Nanobody swaps against a bacterial DUF503 protein

The nanobody covered a patch of a bacterial DUF503 domain-containing protein where a helix lay beside a beta strand. The helix offered mostly polar and acidic side chains, while the strand offered backbone hydrogen-bonding groups and a mix of hydrophobic and charged residues.

Target sequence: MKSRTKIGLLRVYFHIDEAQSLKQKRQVMRSIKDRLSNQFNVAVAEIGSNDLWQAGELAVVTVANEHQFVDSMLQKINNFFEEELPIRVIEGRIEIF

Starting nanobody sequence: QVQLVESGGGLVQAEGSLRLSCLVSGDNVTLDRPGWYRQAPGKQREFVARINSRGVKWYADSVRGRFTISKDNSKKTLYLQMGSLQPEDTAVYYCRLTKKSDYWGQGTQVTVSS

This is the structural model for those sequences.
């Protein structure tokens, strides 16, 4: 029986090569979260990388009524991280429920 | 016209290893963001791994630490090294290119016996 609710989770680990302080990192992280929320129907949270100012870790969650729509959205978000943000992606994880 | 042909599937015992290959051919094709998907019987096709033009890798959480995606641009070939295989990894594995158009291979069967 097909589910009418599919949830996508993307977890991204990245470096912020330009950051030289925790203050600069916070500014970059806030900008990234704002841009994601403006371009995609997502919820975004910081999930790690503690006190490291040149590293960031974000979780991005989206929902749709079909698996293929969630997959397509996650791939667009993946491309956005790789091409549009001022960061260097190290690794990413994708799950669809 | 672009063609993707998977190979390297087969039957393997649990904890075993396999290496899948995907040969990409066609006019002016590049391996910009190739990836692997899989579909088990009765399930939807799911993402497995993707690699971008700079070598950055993305994995489904269920395969992290066990599978490694790689590519050889000169051979136009995408690879998936699968280790520590479990019965739940049994599926048809597909390679995919998505940059300009959405291309899929015909798939290669992987069966992991207990």
């Amino acid at each position: 029986m097909k589910s009418r609710t599919k949830i996508g989770l993307l977890r991204v680990y990245f470096h912020i090569d330009e950051a030289q302080s925790l203050k600069q990192k916070r500014q970059v992280m806030r900008s990234i979260k704002d841009r994601l929320s403006n371009q995609f129907n997502v919820a975004v949270a910081e999930i790690g990388s503690n006190d490291l100012w040149q590293a960031g870790e974000l979780a991005v969650v989206t929902v749709a009524n079909e698996h293929q729509f969630v997959d397509s959205m996650l791939q667009k978000i993946n491309n956005f991280f790789e091409e549009e943000l001022p960061i260097r992606v190290i690794e990413g994880r994708i799950e669809i429920f | 016209q672009v063609q993707l042909v998977e190979s390297g599937g087969g039957l393997v015992q649990a904890e075993g290893s396999l290496r899948l290959s995907c040969l990409v051919s066609g006019d002016n094709v590049t391996l910009d963001r190739p990836g692997w998907y899989r579909q088990a019987p009765g399930k939807q096709r799911e993402f497995v791994a993707r690699i971008n033009s700079r070598g950055v890798k993305w994995y489904a959480d269920s395969v992290r630490g066990r599978f490694t995606i790689s590519k050889d641009n000169s051979k136009k070939t995408l690879y998936l090294q699968m280790g520590s295989l479990q019965p739940e990894d049994t599926a048809v594995y597909y390679c995919r290119l998505t940059k300009k158009s959405d291309y899929w291979g015909q798939g290669t069967q992987v069966t992991v016996s207990s």

Residues were numbered sequentially along each chain, without an antibody numbering scheme. All structures and effects were computed, not measured, with each effect coming from a comparison of how the predicted interfaces scored.

At the start, the binder's R33 and R50 faced the target helix around N79 and E82, and its W58 reached between helix and strand. Binder Y59 and D61 paired with the strand's backbone at G92 and I94. Each round made swaps in the parent, meaning the best design up to that point.

Round 1 tried R50P in CDR2, which was predicted to weaken binding. The arginine had hydrogen-bonded to target Q75, N78 and N79 and formed a salt bridge with E82. Proline could supply none of this and also restricts the backbone. The variant had no reliable placement on the target.

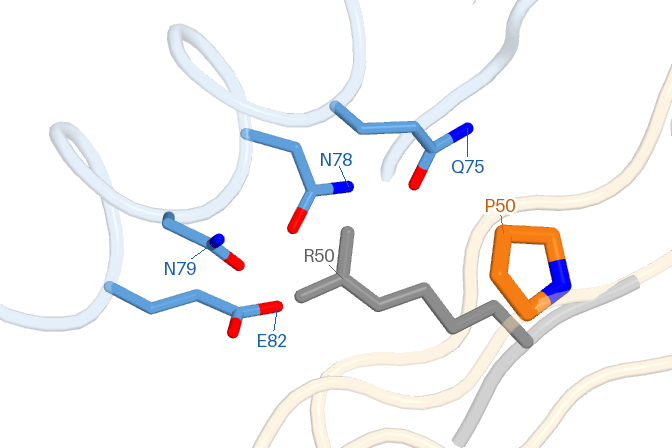
R50P laid onto the parent's pose near target Q75, N78, N79 and E82, with the old side chain gray, the new one orange and target residues blue. Only one of the repeated predictions is pictured each time, with dashes for its possible hydrogen bonds; some don't hold up in repeat predictions, and the text doesn't count them.

In round 2, N52M+K57R was inferior by the score. Within CDR2, N52 had rested against target E82, while K57 only grazed E91 and G92. Methionine may have been a poor neighbor for the acidic E82, but the complex was too uncertain to read, and neither swap was tested alone.

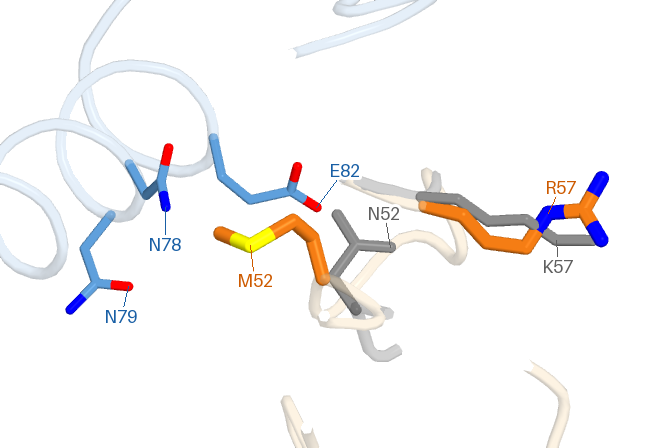
N52M+K57R, with target N78, N79 and E82.

Round 3's N52R+Y59H, also in CDR2, was predicted to bind worse and again gave no dependable pose. Arginine might seem a natural partner for target E82, but binder R33 and R50 already engaged that residue, so crowding was possible. Y59 had bonded to target G92 and I94 through its backbone, which histidine could in principle have preserved. The two effects could not be separated.

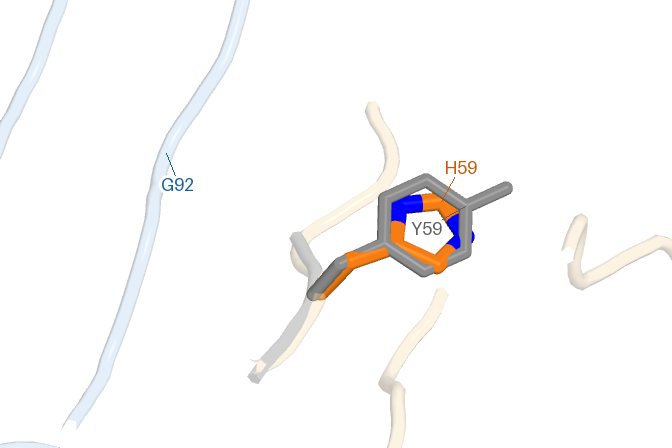
Y59H, with target G92.

W58S, in round 4, was predicted to bind more weakly. This CDR2 tryptophan had packed against target L10, V12, N78, E82, V89, G92 and I94 and hydrogen-bonded to E82. Serine was probably too small and polar to cover that partly hydrophobic surface, and the variant found no convincing position.

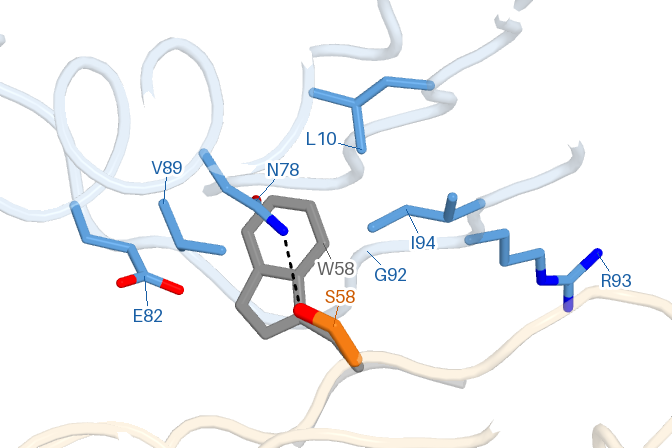
W58S, with target L10, N78, E82, V89 and G92 to I94.

Round 5 combined S53A+V56I in CDR2, and the pair was predicted to strengthen binding. Position 53 had no lasting target contact before or after. V56 had packed on target V89, and the longer isoleucine reached E82 as well, although binder R50 stopped packing on N78. The wider reach was a plausible source of the gain, but it was not isolated. Both swaps entered the parent.

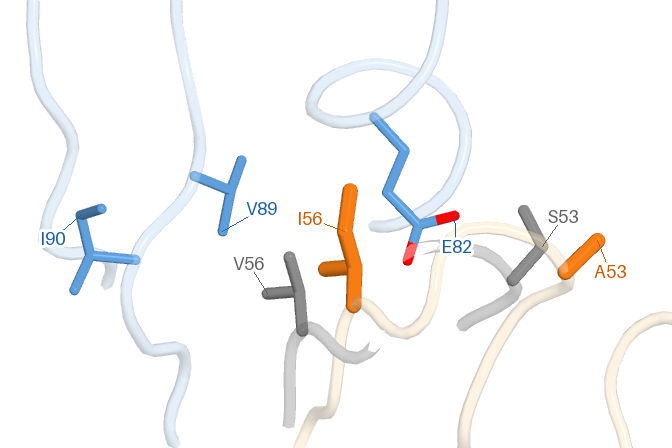
S53A+V56I, with target E82, V89 and I90.

With Y59Q in round 6, the design was superior by the score and became the parent. Glutamine made the same backbone hydrogen bonds to target G92 and I94 as tyrosine had. The contacts therefore did not explain the improvement, though they showed that strand pairing did not require an aromatic ring here.

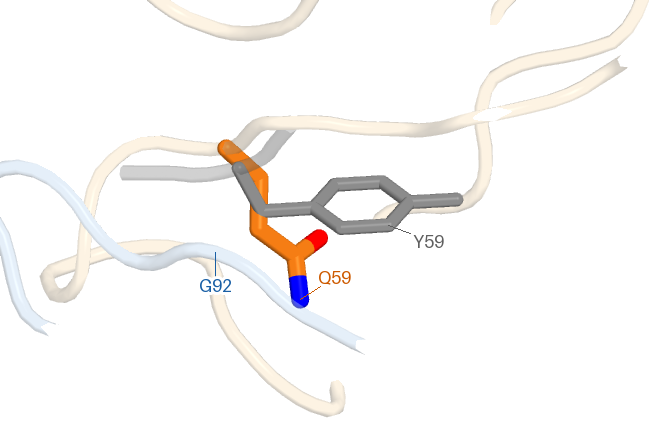
Y59Q, with target G92.

Round 7 tested I56K, which was predicted to bind much more weakly. Isoleucine had lain against target E82 and V89, whereas the lysine variant could not be placed with confidence. Despite the nearby acid, this spot seemed to suit a branched hydrophobic side chain better than a long charged one.

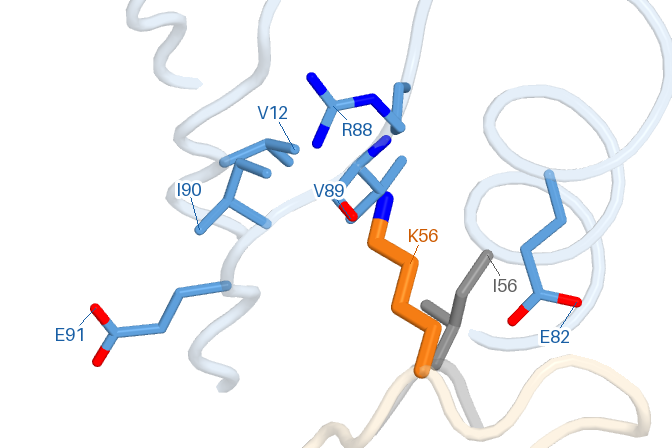
I56K laid onto the parent's pose, with target V12, E82 and R88 to E91.

In round 8, the CDR1 swap R33N was predicted to weaken binding greatly. R33 had packed on and hydrogen-bonded to target N79 while forming salt bridges with E82 and E83. The shorter, neutral asparagine could not balance those acids, which likely explained why no clear pose remained.

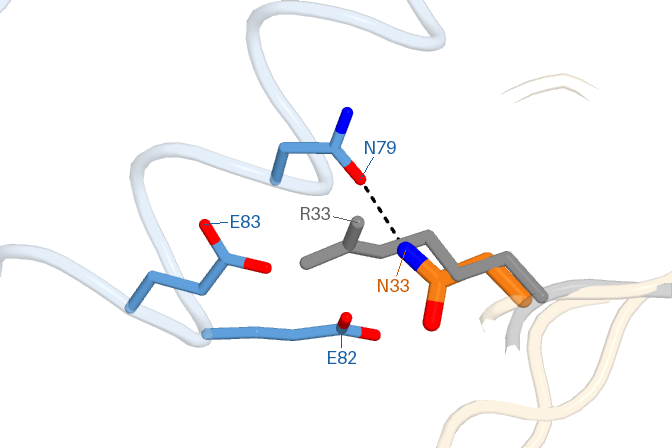
R33N, with target N79, E82 and E83.

Round 9 made W58L, and the variant was predicted to bind much more tightly. In the parent, tryptophan had touched target L10, V12, N78, F81, E82, V89 and G92. Leucine kept N78 and G92, added R93 and I94, and gave up the rest, including the hydrogen bond to E82. Binder K57 gained a backbone hydrogen bond with target G92, while I56 lost its packing on E82 and R96 its salt bridge with D71.

A compact hydrophobic side chain may have let CDR2 settle against the strand while still covering a surface that serine could not. L58 was carried forward.

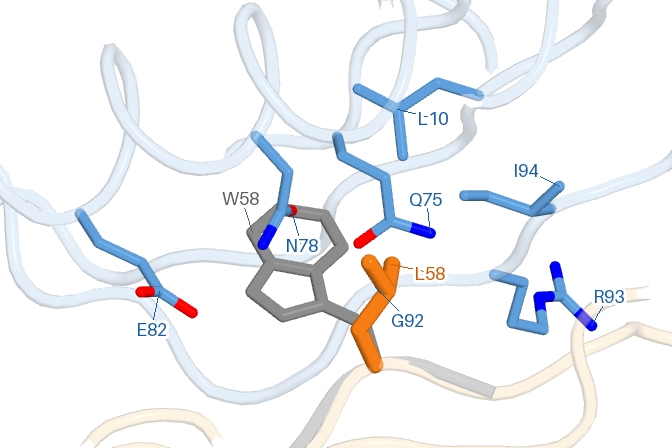
W58L, with target L10, Q75, N78, E82 and G92 to I94.

L58Y+R96N, in round 10, was far inferior by the score. Tyrosine packed on target N78, E82 and G92 and hydrogen-bonded to E82, but lost leucine's contacts with R93 and I94. In CDR3, R96 had only brushed target D71, and asparagine made no consistent contact. Binder R33 also lost its hold on N79 and its salt bridge with E83. The ring may have disturbed the fit, although R96N could have contributed.

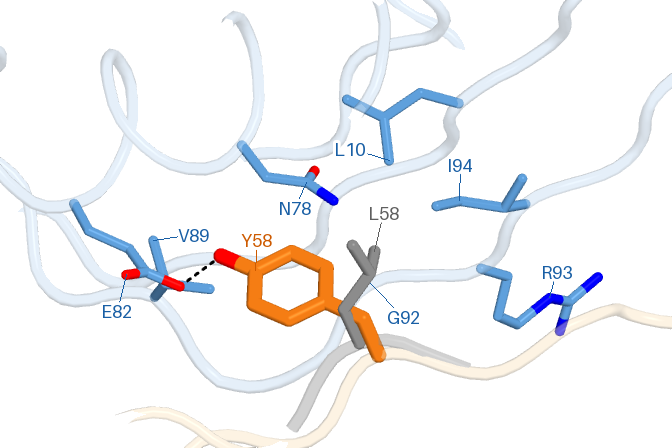
L58Y, with target L10, N78, E82, V89 and G92 to I94.

Round 11 paired R33N+L58F, which was predicted to bind far worse. It removed the arginine facing target N79, E82 and E83 and put a rigid ring where leucine had met N78 and the strand. No trustworthy pose emerged. Since R33N had been very damaging alone, this said little about phenylalanine.

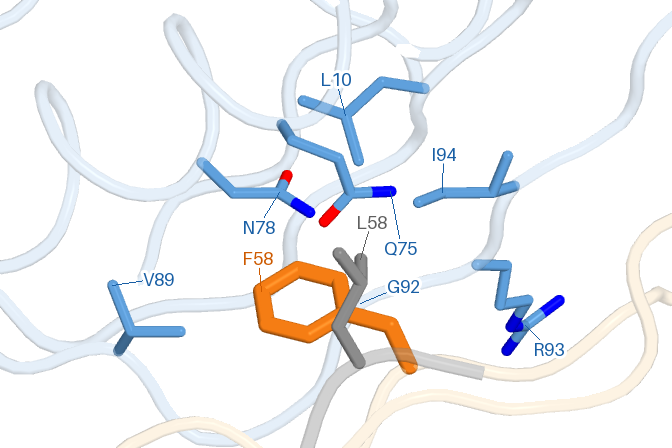
L58F, with target L10, Q75, N78, V89 and G92 to I94.

For round 12, Q59W+K99E was predicted to bind better. Tryptophan kept the backbone hydrogen bonds to target G92 and I94, and CDR3 position 99 had no regular target contact as either lysine or glutamate. The contacts offered no explanation, and neither swap could take sole credit. Both passed into the parent.

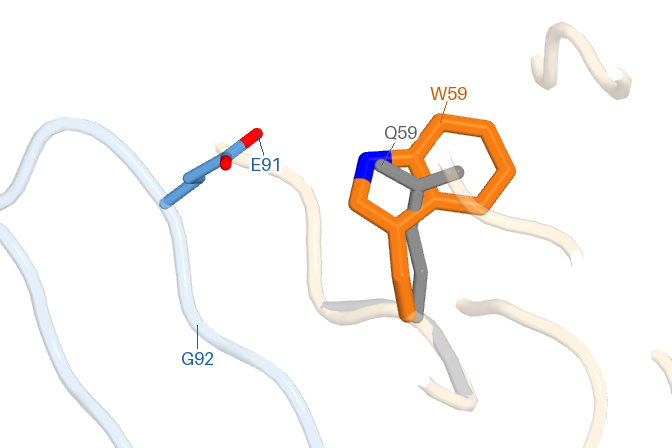
Q59W, with target E91 and G92.

T98H in round 13 left predicted binding about the same. Neither threonine nor histidine at this CDR3 position touched the target consistently, which fitted the neutral result. The parent kept T98.

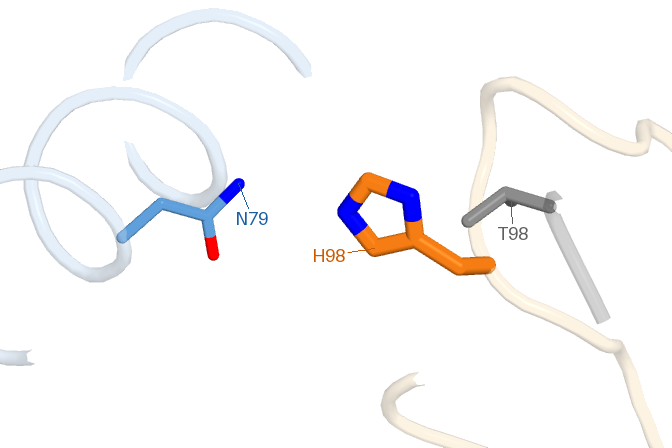
T98H, with target N79.

Round 14 introduced R33E+L58H and was predicted to weaken binding sharply. Glutamate put a negative charge where arginine had paired with target E82 and E83, and histidine put a polar ring in leucine's place by the strand. Repulsion was a likely contributor, but with the placement uncertain and both positions changed, the loss could not be apportioned.

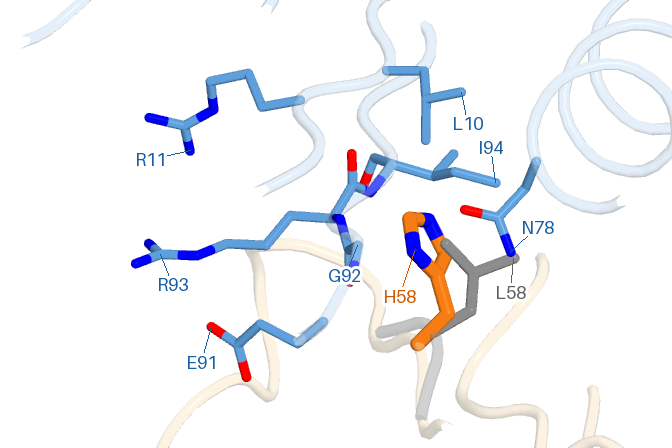
L58H laid onto the parent's pose, with target L10, R11, N78 and E91 to I94.

In round 15, R50S was predicted to bind far more weakly. Arginine's hydrogen bonds to target Q75 and N79 and its salt bridge with E82 gave way to a faint touch on Q75. Binder R33 also lost its packing and salt bridge with E83. Together with R50P, this suggested that the position needed arginine's reach and charge, and that R50 helped hold R33 against the helix.

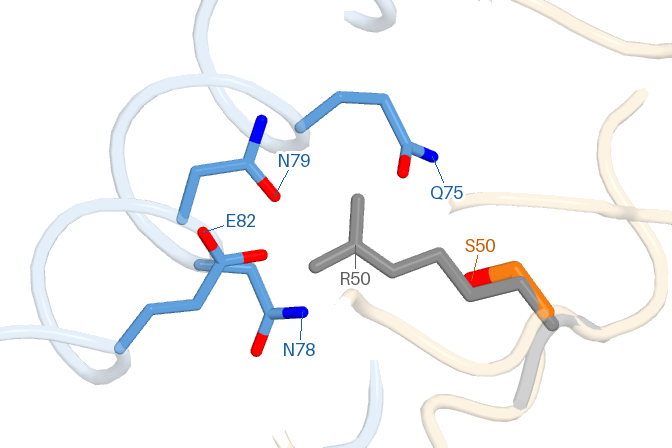
R50S, with target Q75, N78, N79 and E82.

Round 16 restored two starting residues with L58W+W59Y, a combination greatly inferior by the score. Tryptophan regained its broad packing, including target L10, V12, F81 and V89, and its hydrogen bond to E82. Binder R96 again paired with target D71. However, position 58 left R93 and I94, and both K57 and Y59 lacked the backbone bond to G92. This largely mirrored round 9 and suggested that strand pairing mattered more than broad side-chain contact.

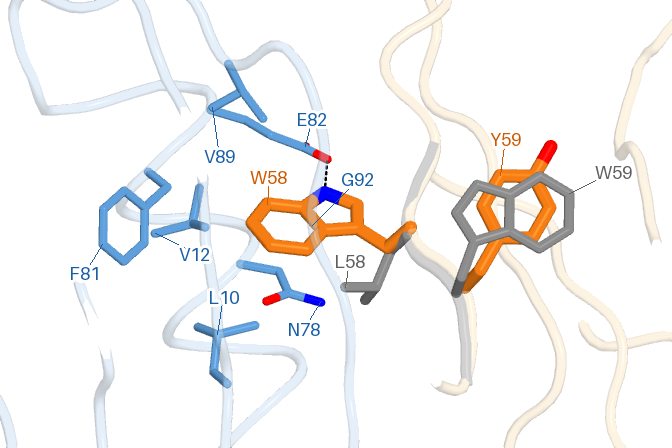
L58W+W59Y, with target L10, V12, N78, F81, E82, V89 and G92.

Round 17 tried R33N+L58E, which was predicted to bind much worse and yielded no credible pose. It again removed the salt bridges to target E82 and E83, and it placed an acid where leucine had packed on N78, G92, R93 and I94. Burying that charge would probably be costly, but R33N alone could have accounted for the result.

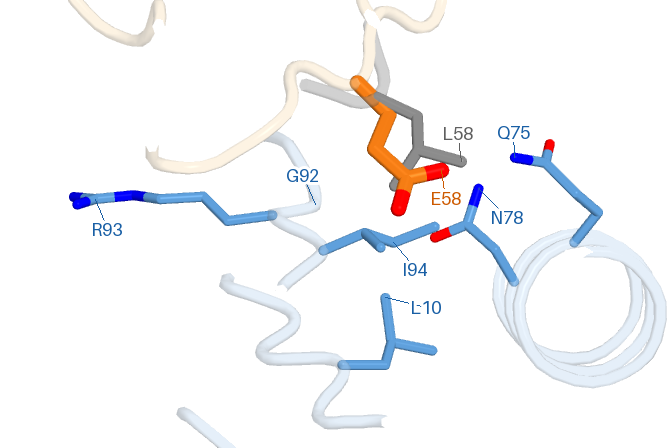
L58E laid onto the parent's pose, with target L10, Q75, N78 and G92 to I94.

The best design overall came from round 12 and carried S53A+V56I+W58L+Y59W+K99E relative to the start. It was predicted to bind much more tightly than the starting nanobody, with a confidently modelled interface.

Final nanobody sequence: QVQLVESGGGLVQAEGSLRLSCLVSGDNVTLDRPGWYRQAPGKQREFVARINARGIKLWADSVRGRFTISKDNSKKTLYLQMGSLQPEDTAVYYCRLTEKSDYWGQGTQVTVSS

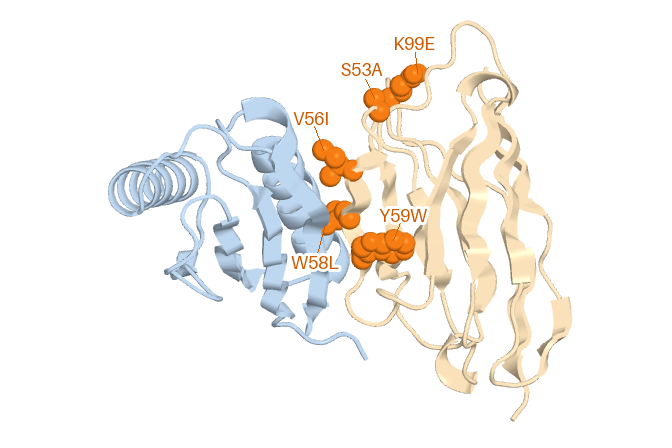
The final complex, with the target pale blue, the binder pale orange and side chains that differ from the start as orange spheres.

On the target helix, the predictions favored long, positive side chains: binder R33 facing N79, E82 and E83, and R50 facing Q75, N79 and E82. Every variant that replaced either arginine fared worse. Binder N52, which hydrogen-bonded to target E82 in the final model, was also worth keeping, though its replacements were tested only in pairs.

Along the target strand, they favored backbone pairing from binder K57, W59 and D61 to G92 and I94, supported by leucine at 58 and a branched hydrophobic residue at 56 against V89. Position 59 accepted quite different side chains. The final interface also included salt bridges from binder D61 to target R11 and R93 and from R64 to E91, plus framework contacts from Y37 to D71, Q44 to H67 and F47 to Q75 and I94, none of which was tested by a swap.

The changes to avoid, by these predictions, were removing either helix-facing arginine, putting lysine at 56, and replacing leucine at 58 with something as small as serine or as bulky as tryptophan.